# Editing a nanobody against a bacterial PemK-like protein

Target, a bacterial PemK-like protein: MERITRGDIWIVEPLGHPKPRPALIISINPVNDLCPNVLLIPITSKPGPLRVLLPDQPAITGLKVLSYAKCESLGPVHKSRLKKKTGHLPITDLQQIEAGIKRVLGL

Starting nanobody, numbered sequentially along the chain: QLQLVESGGGLVQAGGSMRLSCAASGTIINYQMGWHRQAPGKQRELVAKIWEGLIKYDDSVKGRFTISRDNTKNTVYLQMNSLKVEDTAVYYCAAESIYSRDLEYWGQGTQVTVSS

Here is the predicted structure of the unmutated complex.
């Protein structure tokens, strides 16, 4: 399995019946390396007031449609549910996600 | 720029023990620290990593090696017990920034030779 790195986009295996979905890894690399779970933000094609628009750069992100980070859905996922890395988020866009997370956490 | 200097390597008989040290030129608190090794003709491989109290070991060294760090001395240690000939390698200290995915620093290495 490829290394799990902050800012990477992975396809995540759902526990129920919905299809695997992309998600953004937001936990720092020591957590990704040393803990059984990572913290991630699910990615969706549906806009919303707490969601951050992701760049329209499929060659870098692996996202084929206009997509949003669901900052309000930040949560833990066991590493075994990470199926495939599709890309990563450029640094400037990752900073916008960090701001979105701070907003939903009241920081 | 963080500089890393390894020390403590040398020659040791199989079954023996050795302690490696890695002195950093500055604070290591925001780095995941680690030891890697490279045997002749082989690729460099992870031995152990540490951040805070969280530690990971390669399966080949579990139970024999212990990584630790002293943030007040900016130093990382590798205690190696029950050494085997296959542990012979150049051992490198590494520091990876917890904030930057591509910022890492490496020492120049220290030779560990285990004789039978």

All structures and outcomes here were computed predictions, and none was confirmed by experiment.

## 1. L to V at position 54

The first edit shortened the binder's L54, a CDR2 residue that rested against target L34, to V. The variant was a far poorer predicted binder than the starting design, which remained the current lead. It could not be placed reliably on the target. The shorter, beta-branched side chain may have failed to reach its hydrophobic partner.

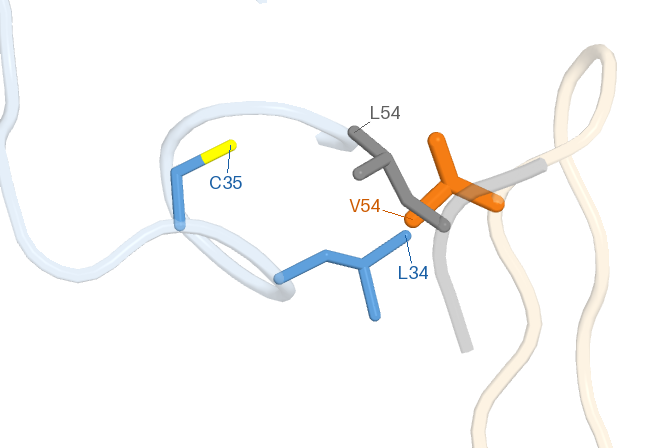
L to V at binder position 54 near target L34 and C35, with the old side chain gray, the new one orange and target residues blue. Here and below, any dashes link polar atoms that lie close in one sampled model; the discussion ignores those that don't recur across predictions.

## 2. K to R at position 49

In CDR2, binder K49 formed a salt bridge with target D33 and lay near the like-charged target R3. With R in its place, the variant outperformed the starting design in silico and became the current lead. R49 packed against target D33, though without a salt bridge in this model, and stayed near R3. Its broad guanidinium group probably met D33 more fully while preserving the positive charge.

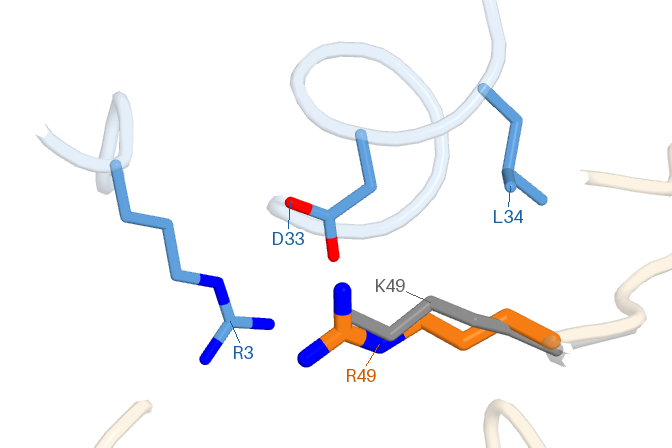
K to R at binder position 49, with target R3, D33 and L34.

## 3. W to F at position 51

Binder W51, also in CDR2, lay against target I28 and P30 and was changed to F. This gave a better predicted binder, so the current lead now carried both R49 and F51. The new ring kept the same partners, and binder E96 gained a hydrogen bond to target N29. A compact, nonpolar aromatic ring may have fitted this hydrophobic patch more comfortably than the larger indole.

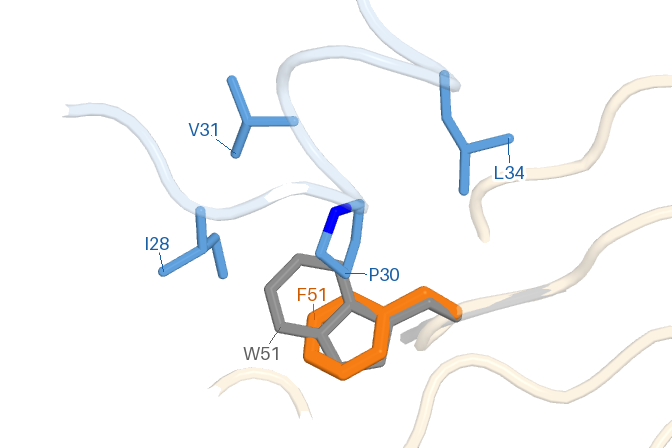
W to F at binder position 51, with target I28, P30, V31 and L34.

## 4. S to M at position 100

M replaced the binder's S100, a CDR3 residue with no consistent target contact. The variant underperformed the current lead in silico and was dropped. M100 found no lasting partner either, so the contacts did not explain the loss. An effect on the loop's shape was one possibility.

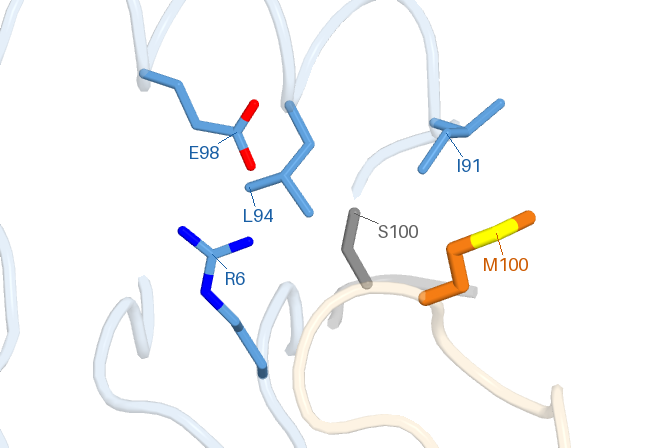
S to M at binder position 100, with target R6, I91, L94 and E98.

## 5. E to Y at position 96

Binder E96 in CDR3 made a salt bridge with target R3 and a hydrogen bond to N29, while sitting near the target's negatively charged D33. Changing it to Y produced a much poorer predicted binder, and the current lead kept E.

Y96 held no stable contact with the target. Elsewhere, binder K56 packed against target L34, binder I98 made a backbone hydrogen bond with target N29, and binder Y99 met target I28. These gains apparently could not replace the carboxylate's interactions, even with the possible repulsion from D33 removed.

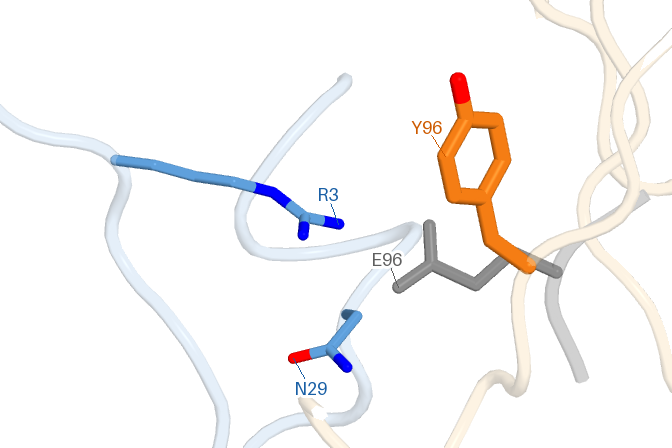
E to Y at binder position 96, with target R3 and N29.

## 6. F to T at position 51

The binder's F51, which covered target I28 and P30, was exchanged for T. In silico, the variant underperformed the current lead by a wide margin, and F was retained. No dependable bound arrangement emerged. A small, polar side chain probably offered too little surface to stand in for the ring.

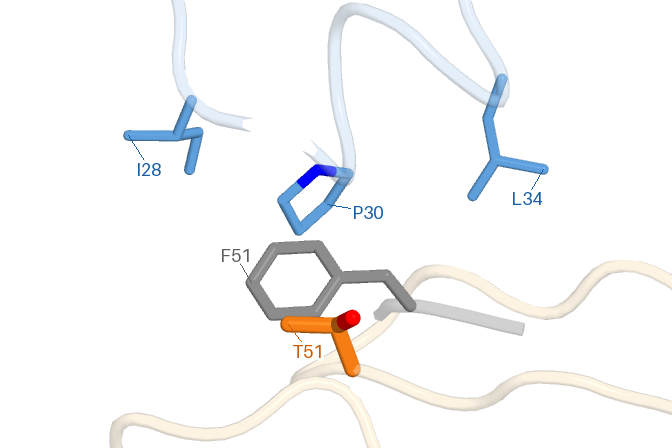
F to T at binder position 51, with target I28, P30 and L34.

## 7. K to G at position 56

Binder K56 in CDR2 only grazed target D33 and L34, and an edit to G removed its side chain. The result was a better predicted binder, and G56 joined R49 and F51 in the current lead. G56 merely brushed target L34, so no new contact accounted for the gain. Dropping a long, charged side chain from the edge of the interface may have helped, as might glycine's greater backbone freedom.

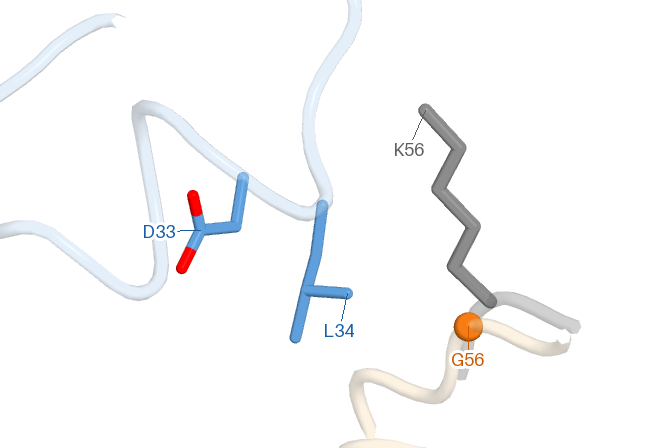
K to G at binder position 56, with target D33 and L34.

## 8. S to E at position 97

The binder's S97, in CDR3, had no persistent partner on the target and was changed to E. This variant was a poorer predicted binder than the current lead and was set aside. E97 did not engage the target either, leaving the cause unclear. Extra bulk or a negative charge beside binder E96 could have disturbed the loop.

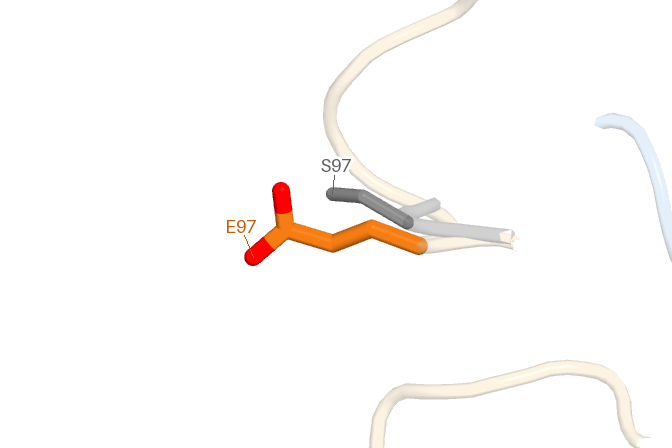
S to E at binder position 97.

## 9. Q to Y at position 32

In CDR1, binder Q32 sat against target P30 and hydrogen-bonded to D33. With Y there, the variant underperformed in silico, leaving the current lead unchanged.

Y32 kept a hydrogen bond to target D33 and packed against P30, D33 and L34. Binder L54 also reached target P30, binder Y99 met target I28, and the backbones of binder I98 and target N29 formed a hydrogen bond. However, binder E96 lost its salt bridge to target R3 and its hydrogen bond to N29, along with its proximity to D33. The bulky ring seemed to have rearranged the interface, trading useful polar interactions for less valuable packing.

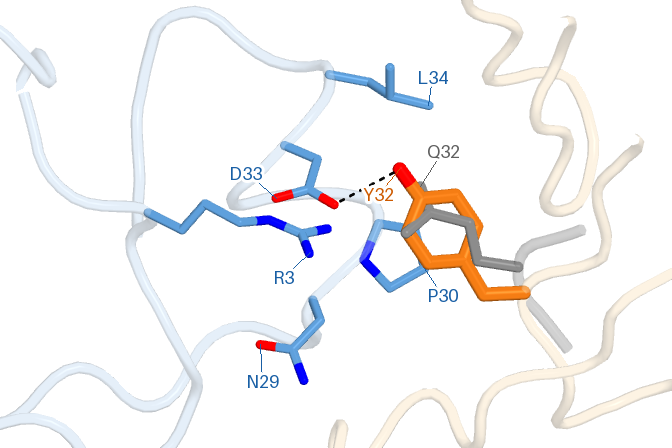
Q to Y at binder position 32, with target R3, N29, P30, D33 and L34.

## 10. I to V at position 98

Binder I98, a CDR3 residue in contact with target I28 and P30, was trimmed to V. Predicted binding was essentially unchanged, and the current lead kept I. V98 touched the same target residues, suggesting that a slightly smaller hydrophobic group sufficed. Binder R101 lost its packing against target T5 and its salt bridge with D8, which implied that those contacts were not critical in this setting.

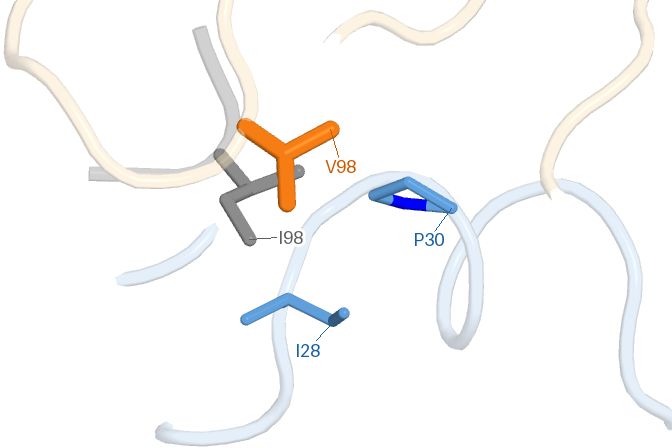
I to V at binder position 98, with target I28 and P30.

## 11. D to N at position 102

An edit to N neutralized the binder's D102, a CDR3 residue in glancing contact with target I91. The variant performed about as well as the current lead in silico and was not carried forward. N102 had no regular contact with the target, so the charge at this peripheral position probably mattered little.

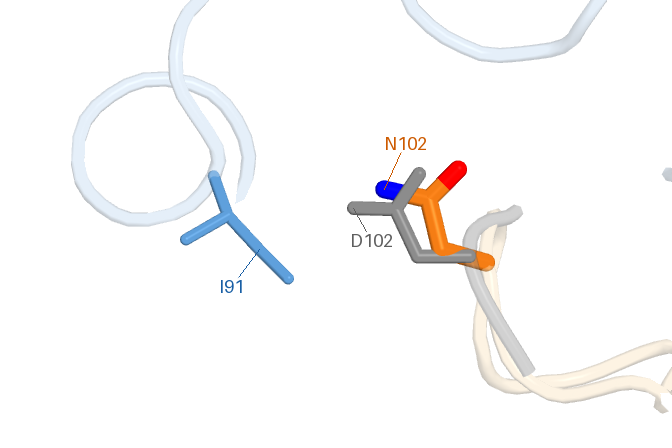
D to N at binder position 102, with target I91.

## 12. I to N at position 98

The binder's I98, lying against target I28 and P30, was next changed to N. A poorer predicted binder resulted, and the current lead stood. N98 still touched both residues and made a backbone-to-backbone hydrogen bond with target N29. Binder Y99 gained contact with target I28, while binder E96 lost its hydrogen bond to N29. Given that V was tolerated, a likely cost was placing a polar amide against a nonpolar surface.

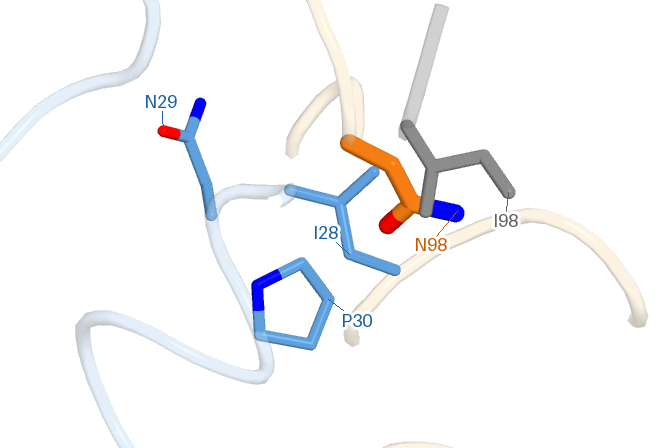
I to N at binder position 98, with target I28, N29 and P30.

## 13. F to M at position 51

M took the place of binder F51, whose ring spanned target I28 and P30. The variant heavily underperformed the current lead in silico and was discarded. M51 held on to target P30 but no longer packed against I28. Hydrophobicity alone appeared insufficient, perhaps because a flexible chain could not cover the patch as a flat ring did.

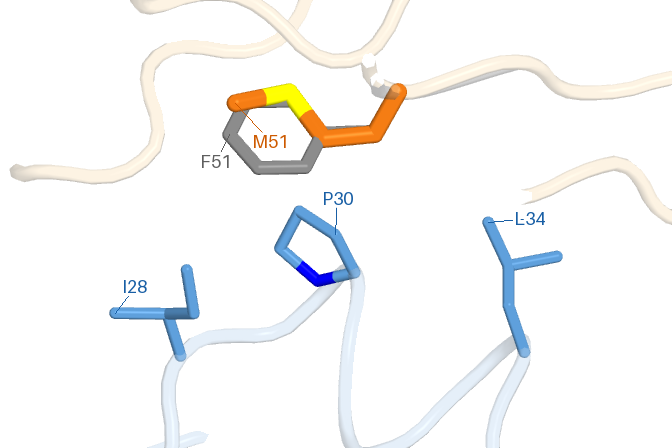
F to M at binder position 51, with target I28, P30 and L34.

## 14. F to R at position 51

Another edit at binder F51 swapped the ring resting on target I28 and P30 for R. This was a far poorer predicted binder, so the current lead again kept F. The modelled placement was too uncertain for its contacts to be interpreted. Burying a charge on nonpolar residues would be expected to carry a substantial cost in lost hydration.

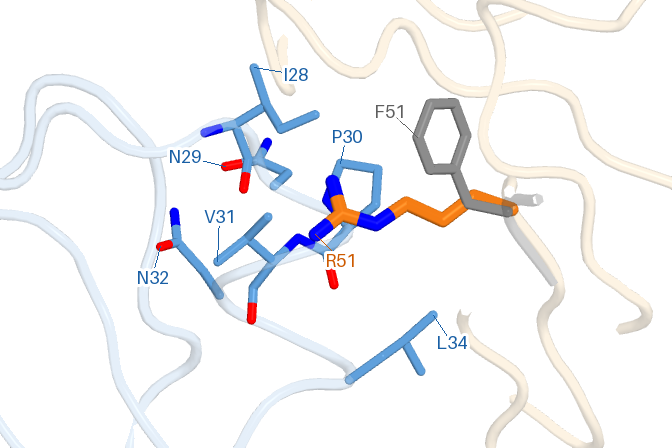
F to R at binder position 51, overlaid on the earlier design's pose, with target I28, N29, P30, V31, N32 and L34.

## 15. F to W at position 51

Binder F51, in contact with target I28 and P30, was returned to the original W, now with G56 present. The variant underperformed the current lead in silico and was not kept. W51 still met both target residues, but binder L54 lost its packing against target C35, and binder I98 no longer packed against target I28. The larger ring may have nudged neighboring side chains away from their partners.

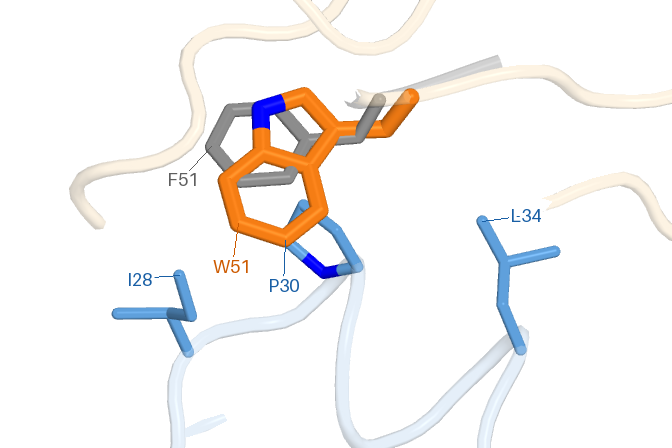
F to W at binder position 51, with target I28, P30 and L34.

## 16. Q to I at position 32

The binder's Q32, which touched target P30 and hydrogen-bonded to D33, was changed to I. Compared with the current lead, this was a much poorer predicted binder, and Q stayed.

I32 packed against target N29 and P30, but its side chain could not hydrogen-bond to D33. Binder E96 lost its hydrogen bond to target N29 and its proximity to D33, while binder R101 gave up its salt bridge with target D8 and approached the like-charged R3. The backbone bond between binder I98 and target N29 reappeared, as did binder Y99's contact with target I28. Removing the amide probably unsettled the wider polar network.

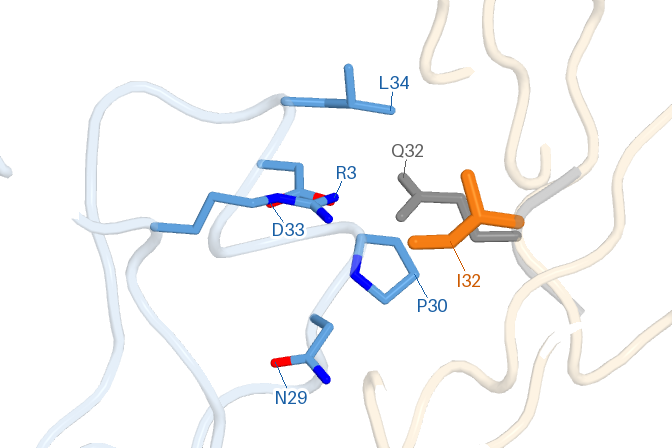
Q to I at binder position 32, with target R3, N29, P30, D33 and L34.

## 17. F to Y at position 51

Changing binder F51 to Y added a hydroxyl to the ring that lay on target I28 and P30. The variant underperformed in silico, and the current lead was retained. Y51 preserved that packing, but binder E96 lost its hydrogen bond to target N29. The hydroxyl may have shifted the fit or been poorly accommodated in nonpolar surroundings.

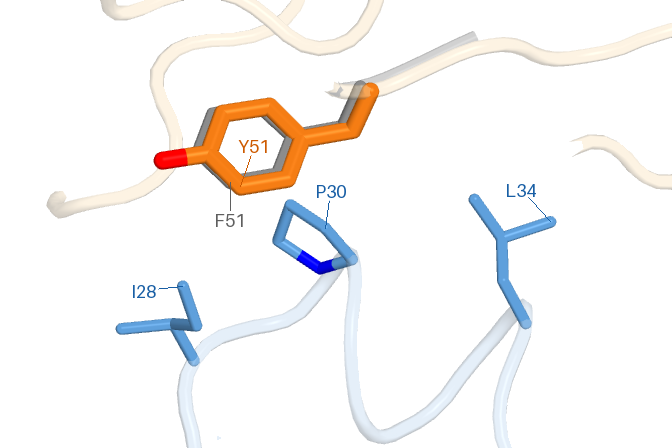
F to Y at binder position 51, with target I28, P30 and L34.

## The final design and what the predictions favored

Variant 7 was the best overall and a far better predicted binder than the start, with a confidently modelled interface. It combined K to R at position 49, W to F at position 51 and K to G at position 56.

Final sequence: QLQLVESGGGLVQAGGSMRLSCAASGTIINYQMGWHRQAPGKQRELVARIFEGLIGYDDSVKGRFTISRDNTKNTVYLQMNSLKVEDTAVYYCAAESIYSRDLEYWGQGTQVTVSS

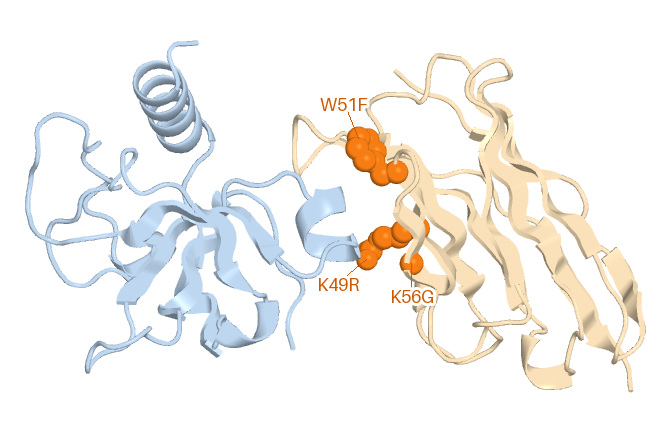
The whole final complex, with the target pale blue, the binder pale orange and side chains that differ from the start as orange spheres.

The predictions favored close, nonpolar coverage of target I28, P30 and L34. Binder position 51 called for an aromatic ring: F did best, W and Y were poorer, and M, T and R were far poorer. Position 98 accepted I or V but fared worse with polar N. Position 54, against target L34 and C35, strongly preferred L to V.

Around that patch, the models favored a polar network: binder Q32 hydrogen-bonded to target D33, binder R49 formed a salt bridge with D33 in the final model, and binder E96 engaged target R3 and N29. Binder R101 reached target T5, D8 and H88, although it was never edited and some of its contacts appeared dispensable. At the margin, G was preferred to K at binder position 56, and either D or N served at 102.

The predictions argued against bulky or nonpolar replacements for binder Q32 and E96, even when new contacts appeared elsewhere, and against replacing the CDR3 serines with E at 97 or M at 100. Overall, they favored a compact aromatic ring and aliphatic neighbors on the target's hydrophobic patch, with the surrounding polar partners kept in place.